# Side-chain substitutions in a nanobody against a Micrococcales helix-turn-helix protein

The target was a helix-turn-helix protein from Micrococcales, or possibly one domain of it. The site was a patch of strands, short helices and loops mixing hydrophobic and charged side chains.

Target: MYSEIRLPPGEALWRSNGSAGGVVIPADGCVDLILRDGQEAVAGPSTRWLASGPDGANGSFGLRFPPGRARHLLGVDLHRVADQIVLLEDLVNRGRAMQLREAMIPLEAGPGPTSALSLIAAEVAGSSRWSEAVRRAAFEEAPAKDVSATMSGSDRSFRRRMLATFGYGYATLVRLERARRAQWLLRSGSTIAAAAAETGFADQPHLSREFRRLVGRSPAQFAASSA

Starting binder, a 121-residue nanobody: QVQLQESGGGLEQPGGSLRLSCATSGVSVSNRRIGWYRQAPGKQRELVATFNVAGRIDYADFVEGRFTISRDNAKNTVYLQMNGLRPEDTAVYYCHARTMSRGDFPVYDYWGQGTQVTVSS

A model of the two together, with the target as the first chain:
Amino acid sequence: MYSEIRLPPGEALWRSNGSAGGVVIPADGCVDLILRDGQEAVAGPSTRWLASGPDGANGSFGLRFPPGRARHLLGVDLHRVADQIVLLEDLVNRGRAMQLREAMIPLEAGPGPTSALSLIAAEVAGSSRWSEAVRRAAFEEAPAKDVSATMSGSDRSFRRRMLATFGYGYATLVRLERARRAQWLLRSGSTIAAAAAETGFADQPHLSREFRRLVGRSPAQFAASSA
Amino acid sequence: QVQLQESGGGLEQPGGSLRLSCATSGVSVSNRRIGWYRQAPGKQRELVATFNVAGRIDYADFVEGRFTISRDNAKNTVYLQMNGLRPEDTAVYYCHARTMSRGDFPVYDYWGQGTQVTVSS
Repeated sequence: MYSEIRLPPGEALWRSNGSAGGVVIPADGCVDLILRDGQEAVAGPSTRWLASGPDGANGSFGLRFPPGRARHLLGVDLHRVADQIVLLEDLVNRGRAMQLREAMIPLEAGPGPTSALSLIAAEVAGSSRWSEAVRRAAFEEAPAKDVSATMSGSDRSFRRRMLATFGYGYATLVRLERARRAQWLLRSGSTIAAAAAETGFADQPHLSREFRRLVGRSPAQFAASSA
Repeated sequence: QVQLQESGGGLEQPGGSLRLSCATSGVSVSNRRIGWYRQAPGKQRELVATFNVAGRIDYADFVEGRFTISRDNAKNTVYLQMNGLRPEDTAVYYCHARTMSRGDFPVYDYWGQGTQVTVSS
């Protein structure tokens, strides 16, 4: 059983109970803080699908940051942890680890904002203006050259900042956003051909190749899966 | 399979130096928690020095600037340069690496078999 609530800044608090693992999780480009069986972990930004592990004995609990929002909080270039799960204590200093642990522990009793979580959300919001502008450009599929000229002044500096802030490049962000839209269309009942046409894939084979890499299933398999 | 092999231990005089090596296979030495612990007879195993995932180095307080951890990515090897050795540094020194499965949530701690360091009085 999975549930989530959205915090006003855009982060999601989630919980999962009773999963035995092996669930295919599409790449979403997001960073998650995860609490499970007394361990706190960071799932770095995902650019490839992954299979989930089992839930903890008392469930699994998480805080998901939209793409590009976690770099300042974690204090690390996110490409270092892209597509990895690491212990929180192995990534951030002790003070930050304690702060984040204190914010996460109450989620076992039920989701809801605390003063500790509100301070974290405010810090994240205050450091996310650049990444939010880049996300908006990627959603609109703006050409990389135009975005780099506007946001950083050079292609090299833009790529460097993308890798640090998101954990991946701008082209990857565009592909993740495109795949997310295609997933939504397929779950809403669109045909595979319609989803490919509406989301800017060249054809059904192109959509299929991207789905196998990013989503972990073919479009047909994904559309057939039920809640 | 992760394997960690320590070498470079031995007998030294106070004030002497040793360089420990940990050859690794099945795991990269970059972008992970990897380093050195030690255990003296009758004592708990304790951290000496480690890289964390962000590339930061943590030294135990007792190191007091005497030891330096380093790594060579091309050789998949982690080193501990030990200078200013003291009798209380006498212990078995263990290489340690931590990893997590990518999609699972078990923590794996891997240990070498250890190398003895003895500092005579």

All structures were computed, and every change in binding reflects a model's assessment of the interface rather than a measurement. Numbering runs sequentially along each chain, with no antibody scheme. Each step altered the parent, meaning the best design up to that point.

## Step 1: Arg102→Tyr

Arg102, in the binder's CDR3, lay near the target's Arg48 and held Asp83 through a salt bridge and a hydrogen bond to its backbone. Arg102→Tyr was predicted to weaken binding sharply. The variant could not be placed reliably on the target, so its contacts are unknown. Neutral tyrosine cannot form a salt bridge, which may explain the loss.

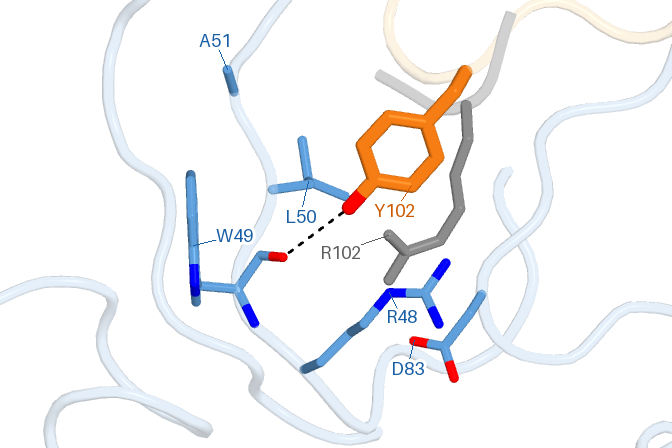
Arg102→Tyr near target Arg48, Leu50 and Asp83, with the old side chain in gray, the new one in orange and target residues in blue. These views use one predicted model apiece and draw its polar contacts as dashes; a bond that most other predictions lack is treated as absent in the text.

## Step 2: Ser30→Trp and Met100→Tyr

Ser30 in CDR1 had no consistent target contact, while Met100 in CDR3 rested on the target's Ile85, Val86 and Leu87. With both substitutions, the complex was predicted to be tighter, and this variant became the parent.

Trp30 lay against target Arg80, a favorable partner for an aromatic ring. Tyr100 touched target Gln84, Ile85 and Val86 and hydrogen-bonded to Asp90. Either substitution could have supplied the gain.

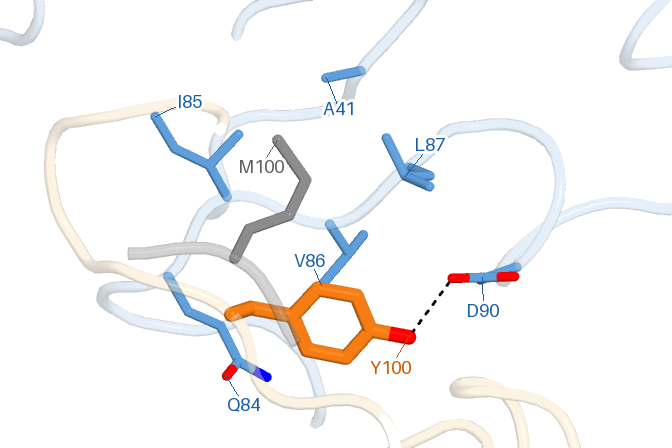
Met100→Tyr with target Ala41, Gln84 through Leu87, and Asp90.

## Step 3: Gly55→Gln and Val107→Trp

Gly55 in CDR2 only grazed target Arg80, and Val107 in CDR3 sat against target Leu87. In predicted binding, the double variant was severely impaired.

Gln55 leaned on Arg80, and Trp107 reached target Gln39 as well as Leu87. However, binder Val53 lost its contact with target Val86 and its backbone hydrogen bond to Arg80. The added bulk may have unseated CDR2, though the two effects could not be separated.

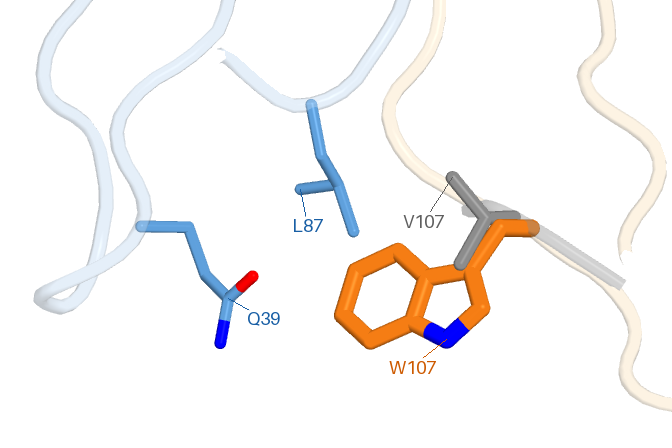
Val107→Trp with target Gln39 and Leu87.

## Step 4: Phe105→Tyr

Phe105 in CDR3 spanned the target's Ile34, Arg36, Gln39, Ala41 and Ile85. With Phe105→Tyr, the modelled interaction was essentially undisturbed, and the parent was kept. Tyrosine retained only the Arg36 and Ile85 contacts, suggesting that an aromatic ring against those two was enough in this parent.

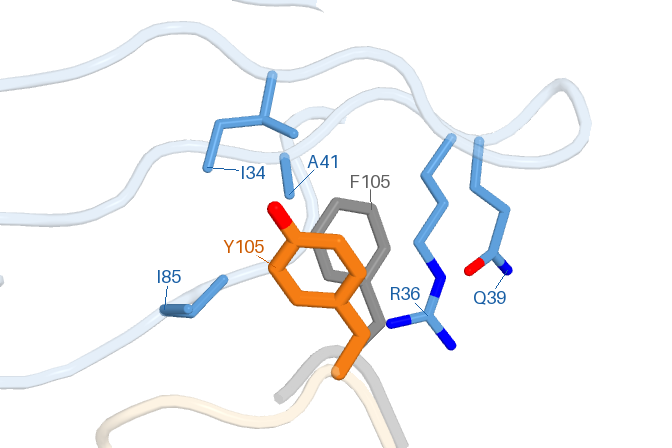
Phe105→Tyr among target Ile34, Arg36, Gln39, Ala41 and Ile85.

## Step 5: Phe105→Trp

The same phenylalanine, lying between target Arg36 and Ile85, was replaced with tryptophan. Judged against the parent, the variant's predicted hold was neither firmer nor looser. Trp105 gave up target Gln39 and picked up Leu87. The surface apparently had room for a larger ring without rewarding it, and Phe105 stayed.

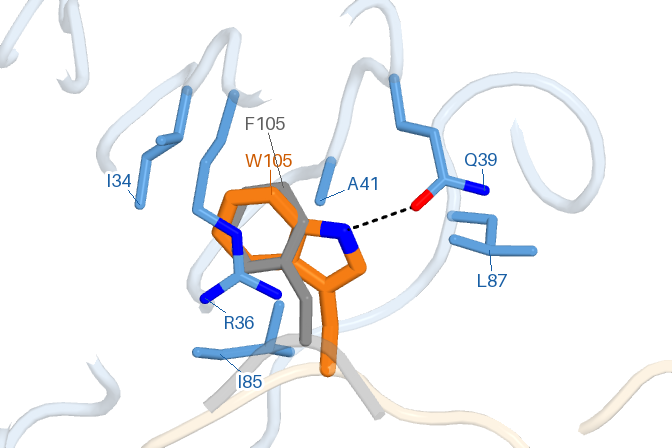
Phe105→Trp among target Ile34, Arg36, Ala41, Ile85 and Leu87.

## Step 6: Pro106→Phe

Pro106 in CDR3 just brushed target Arg36. Pro106→Phe strengthened predicted binding and was carried forward alongside Trp30 and Tyr100.

The contacts did not explain this: Phe106 had no lasting target contact, and binder Tyr100 lost touch with target Ile85. Proline restricts the backbone, so removing it may have let the loop settle more comfortably.

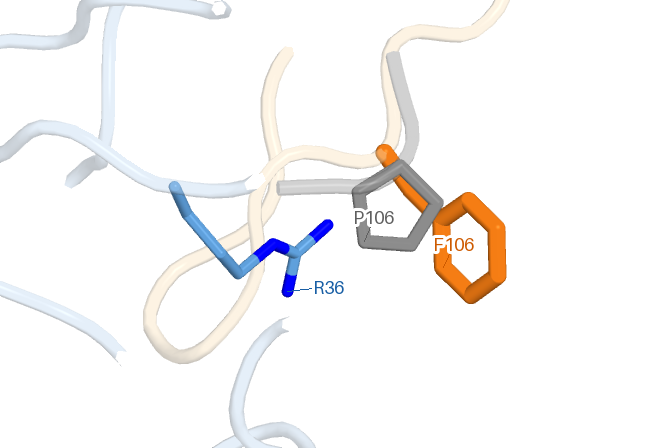
Pro106→Phe near target Arg36.

## Step 7: Phe105→Tyr beside Phe106

In the new parent, Phe105 still touched target Ile34, Arg36, Gln39, Ala41 and Ile85. The complex bearing Phe105→Tyr was predicted to be looser than the parent's.

Tyr105 lost the Gln39 and Ala41 contacts, and binder Asp104 lost its salt bridge to target Arg36. Since tyrosine had been harmless in step 4, the cost probably depended on how the surrounding loop sat.

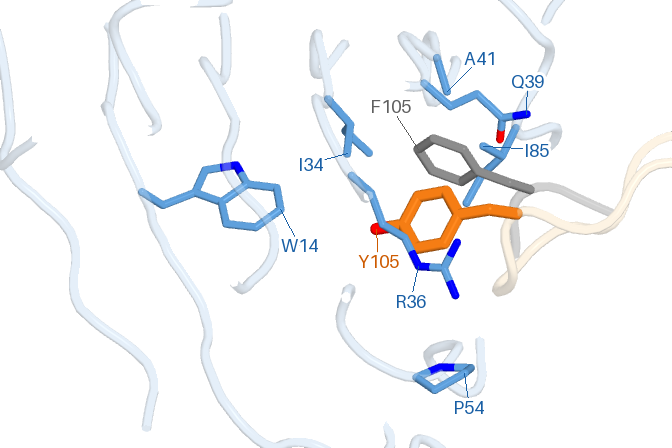
Phe105→Tyr with target Ile34, Arg36, Gln39, Ala41 and Ile85.

## Step 8: Ser101→Asp

Ser101 in CDR3 shared a backbone-to-backbone hydrogen bond with target Ile85. The Ser101→Asp variant's computed binding was badly impaired.

Asp101 merely skimmed Ile85, the backbone bond was gone, and binder Trp30 lost contact with target His79. A charged side chain may be hard to accommodate where the loop runs beside this hydrophobic strand.

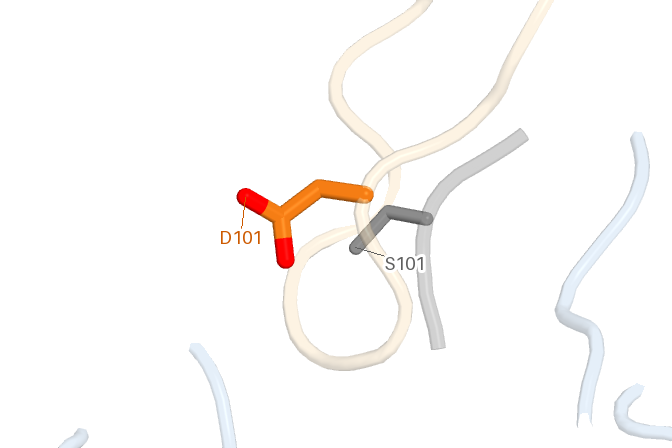
Ser101→Asp, with no target residue close enough to be drawn.

## Step 9: Gly55→His

Gly55, which has no side chain, made only glancing contact with target Arg80. Gly55→His greatly undermined the predicted interaction.

His55 rested on Arg80 and hydrogen-bonded to it, but binder Trp30 lost its hold on both Arg80 and target His79. Both variants with a side chain at position 55 fared badly, so CDR2 may need glycine's small size or backbone freedom.

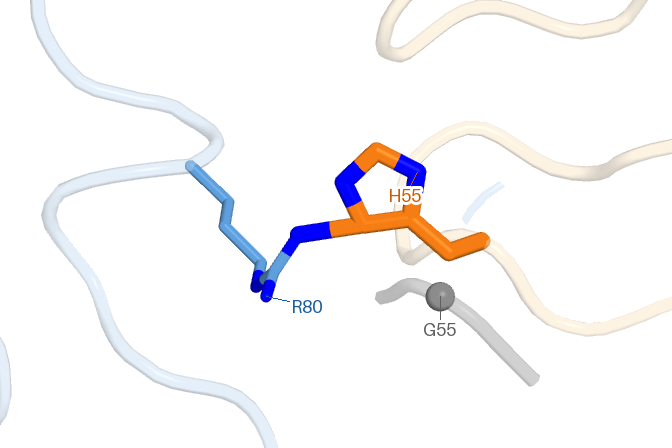
Gly55→His beside target Arg80.

## Step 10: Tyr100→Gln

Tyr100 lay against target Gln84, Val86 and Asp90, and hydrogen-bonded to Asp90. Compared with the parent, the Tyr100→Gln variant's modelled hold was far looser.

Gln100 touched only Ile85 and Val86. The backbone bond from binder Ser101 to target Ile85 disappeared, as did the salt bridge from binder Asp104 to target Arg36. A polar amide was probably a poor cover for these greasy side chains.

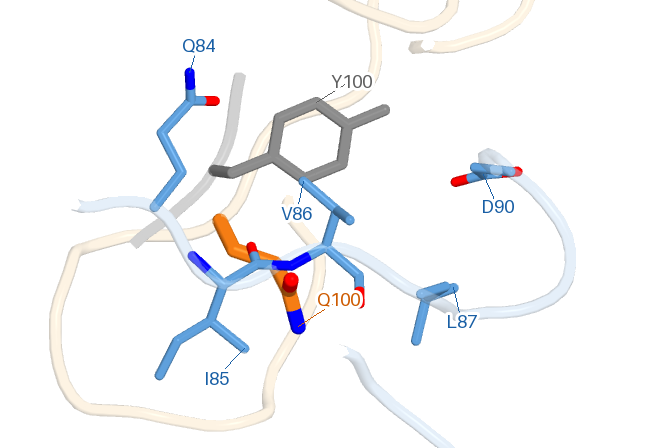
Tyr100→Gln with target Gln84 through Leu87 and Asp90.

## Step 11: Tyr100→Met

Tyr100, with its ring on target Gln84 and Val86 and its hydrogen bond to Asp90, was changed back to the original methionine. This strengthened predicted binding, and the variant, still carrying Trp30 and Phe106, became the parent.

Met100 covered target Ala41, Ile85, Val86 and Leu87. In CDR1, Asn31 gained a hydrogen bond to the target's Arg80 backbone and Arg32 gained one to Gln84, although binder Ser101 lost its backbone bond to Ile85. A flexible, nonpolar chain seemed to suit this patch better than tyrosine or glutamine. That hinted that Trp30 had driven the gain in step 2, though it was never tested alone.

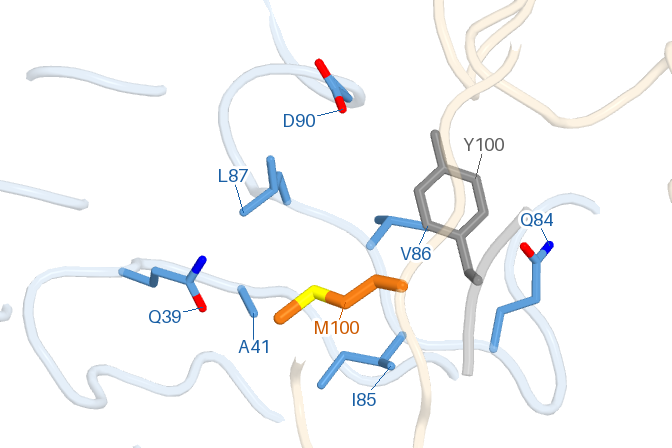
Tyr100→Met with target Ala41, Gln84 through Leu87, and Asp90.

## Step 12: Ser101→Arg

Ser101 now made only slight contact with target Ile85. With Ser101→Arg, the complex was expected to be looser.

Arg101 likewise only grazed Ile85, while neighboring binder Arg102 lost its contact there. With both charges disfavored, the position seemed to prefer something small and neutral.

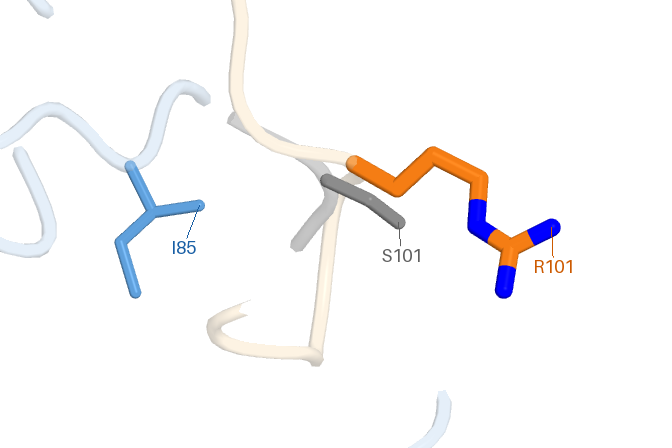
Ser101→Arg near target Ile85.

## Step 13: Phe105→Tyr with Met100 and Phe106

In this parent, Phe105 rested on target Arg36, Gly53 and Ile85. Predicted binding of the Phe105→Tyr variant was about unchanged, so phenylalanine was kept.

Tyr105 retained those contacts and added target Pro54, while binder Arg98 lost touch with target Leu87. The hydroxyl had brought no gain in any of three parents, probably because the ring did the useful work.

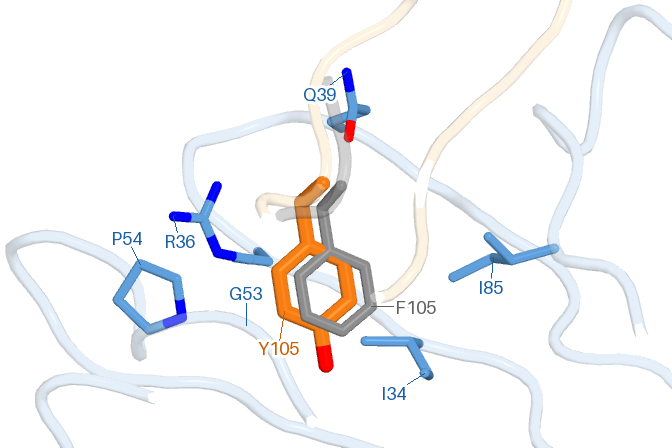
Phe105→Tyr with target Arg36, Gly53, Pro54 and Ile85.

## Step 14: Asn31→His and Ser101→Asp

Asn31 in CDR1 lay against target Arg80 and hydrogen-bonded to its backbone, while Ser101 brushed target Ile85. Together, the two substitutions heavily undermined the modelled interaction.

His31 still hydrogen-bonded to Arg80, and Asp101 stayed marginal. Binder Trp30 lost its Arg80 contacts, however, and binder Arg32 lost its bond to target Gln84. Asp101 had been costly alone in an earlier parent, so the share due to His31 remained unclear.

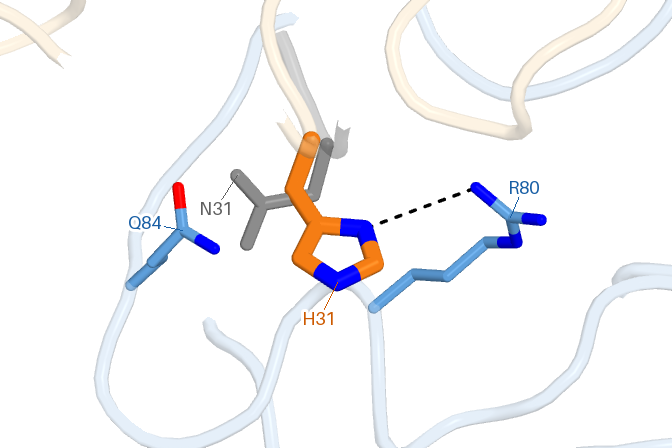
Asn31→His with target Arg80 and Gln84.

## Step 15: Arg98→Pro

Arg98 in CDR3 leaned on target Leu87 and formed salt bridges with Glu89 and Asp90. The Arg98→Pro variant's predicted hold was much looser than the parent's, and no dependable bound arrangement emerged. Proline removed the charge facing two acidic residues and may also have distorted the base of the loop.

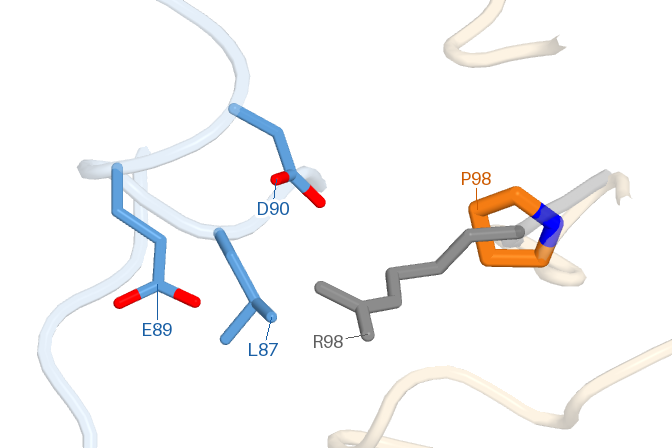
Arg98→Pro, laid onto the parent's pose, with target Leu87, Glu89 and Asp90.

## Step 16: Arg33→Asn and Ala54→Met

Arg33 in CDR1 formed a salt bridge with target Asp90. Ala54 in CDR2 touched target Val76, and its backbone hydrogen-bonded to Arg80. The pair of substitutions drastically weakened predicted binding, leaving the complex too uncertain to assign contacts. The lost charge, crowding by methionine near Val76, or both could have been responsible.

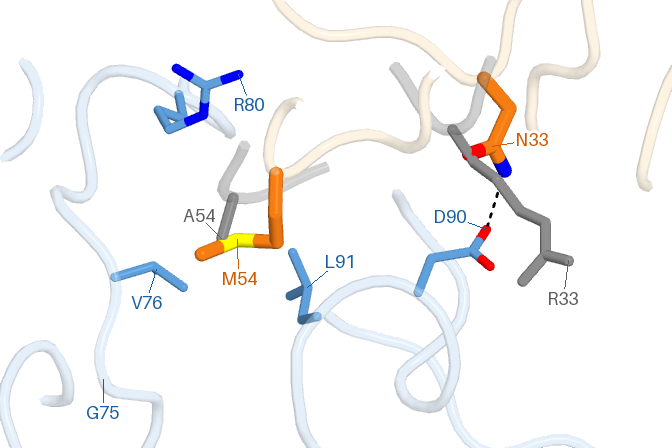
Arg33→Asn and Ala54→Met with target Gly75, Val76, Arg80, Asp90 and Leu91.

## The resulting design

The best design came from step 11 and differed from the start only by Ser30→Trp and Pro106→Phe. Its interface was modelled with confidence, and it was predicted to bind far better than the starting nanobody.

Final binder: QVQLQESGGGLEQPGGSLRLSCATSGVSVWNRRIGWYRQAPGKQRELVATFNVAGRIDYADFVEGRFTISRDNAKNTVYLQMNGLRPEDTAVYYCHARTMSRGDFFVYDYWGQGTQVTVSS

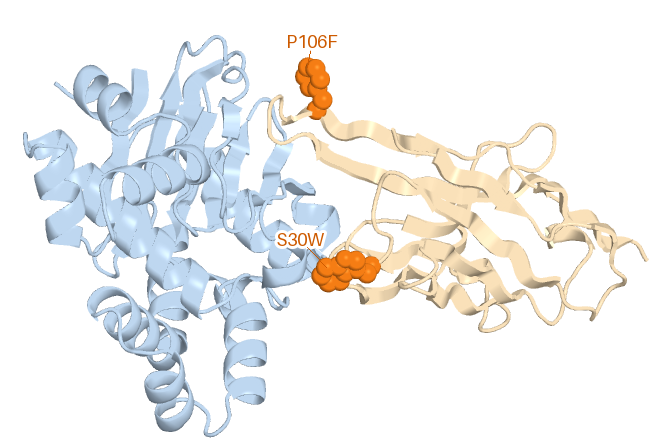
The whole final complex, with the target in pale blue, the binder in pale orange and the side chains that differ from the start as orange spheres.

## What the predictions favor

The predictions favored nonpolar cover for the target's Ile85, Val86 and Leu87. Methionine did this best of the residues tried at binder position 100, flanked by Val53 and Val107. An aromatic ring at 105 lay against target Arg36 and Ile85, with nothing gained by going beyond phenylalanine. Phenylalanine also outdid proline at 106, perhaps through loop shape.

The target's acidic Glu89 and Asp90 appeared to call for positive charge, supplied by binder Arg98 and Arg33. Arginine was also preferred to tyrosine at 102, although it ended up against target Gln84 and Ile85 rather than Asp83. Target Arg80 was held by the ring of binder Trp30 and hydrogen bonds from Asn31 and the Ala54 backbone.

The changes to avoid were removing those binder arginines, adding bulk at Gly55, placing a polar amide at 100 and putting either charge at 101. A new contact was of little use when it came at the expense of established ones.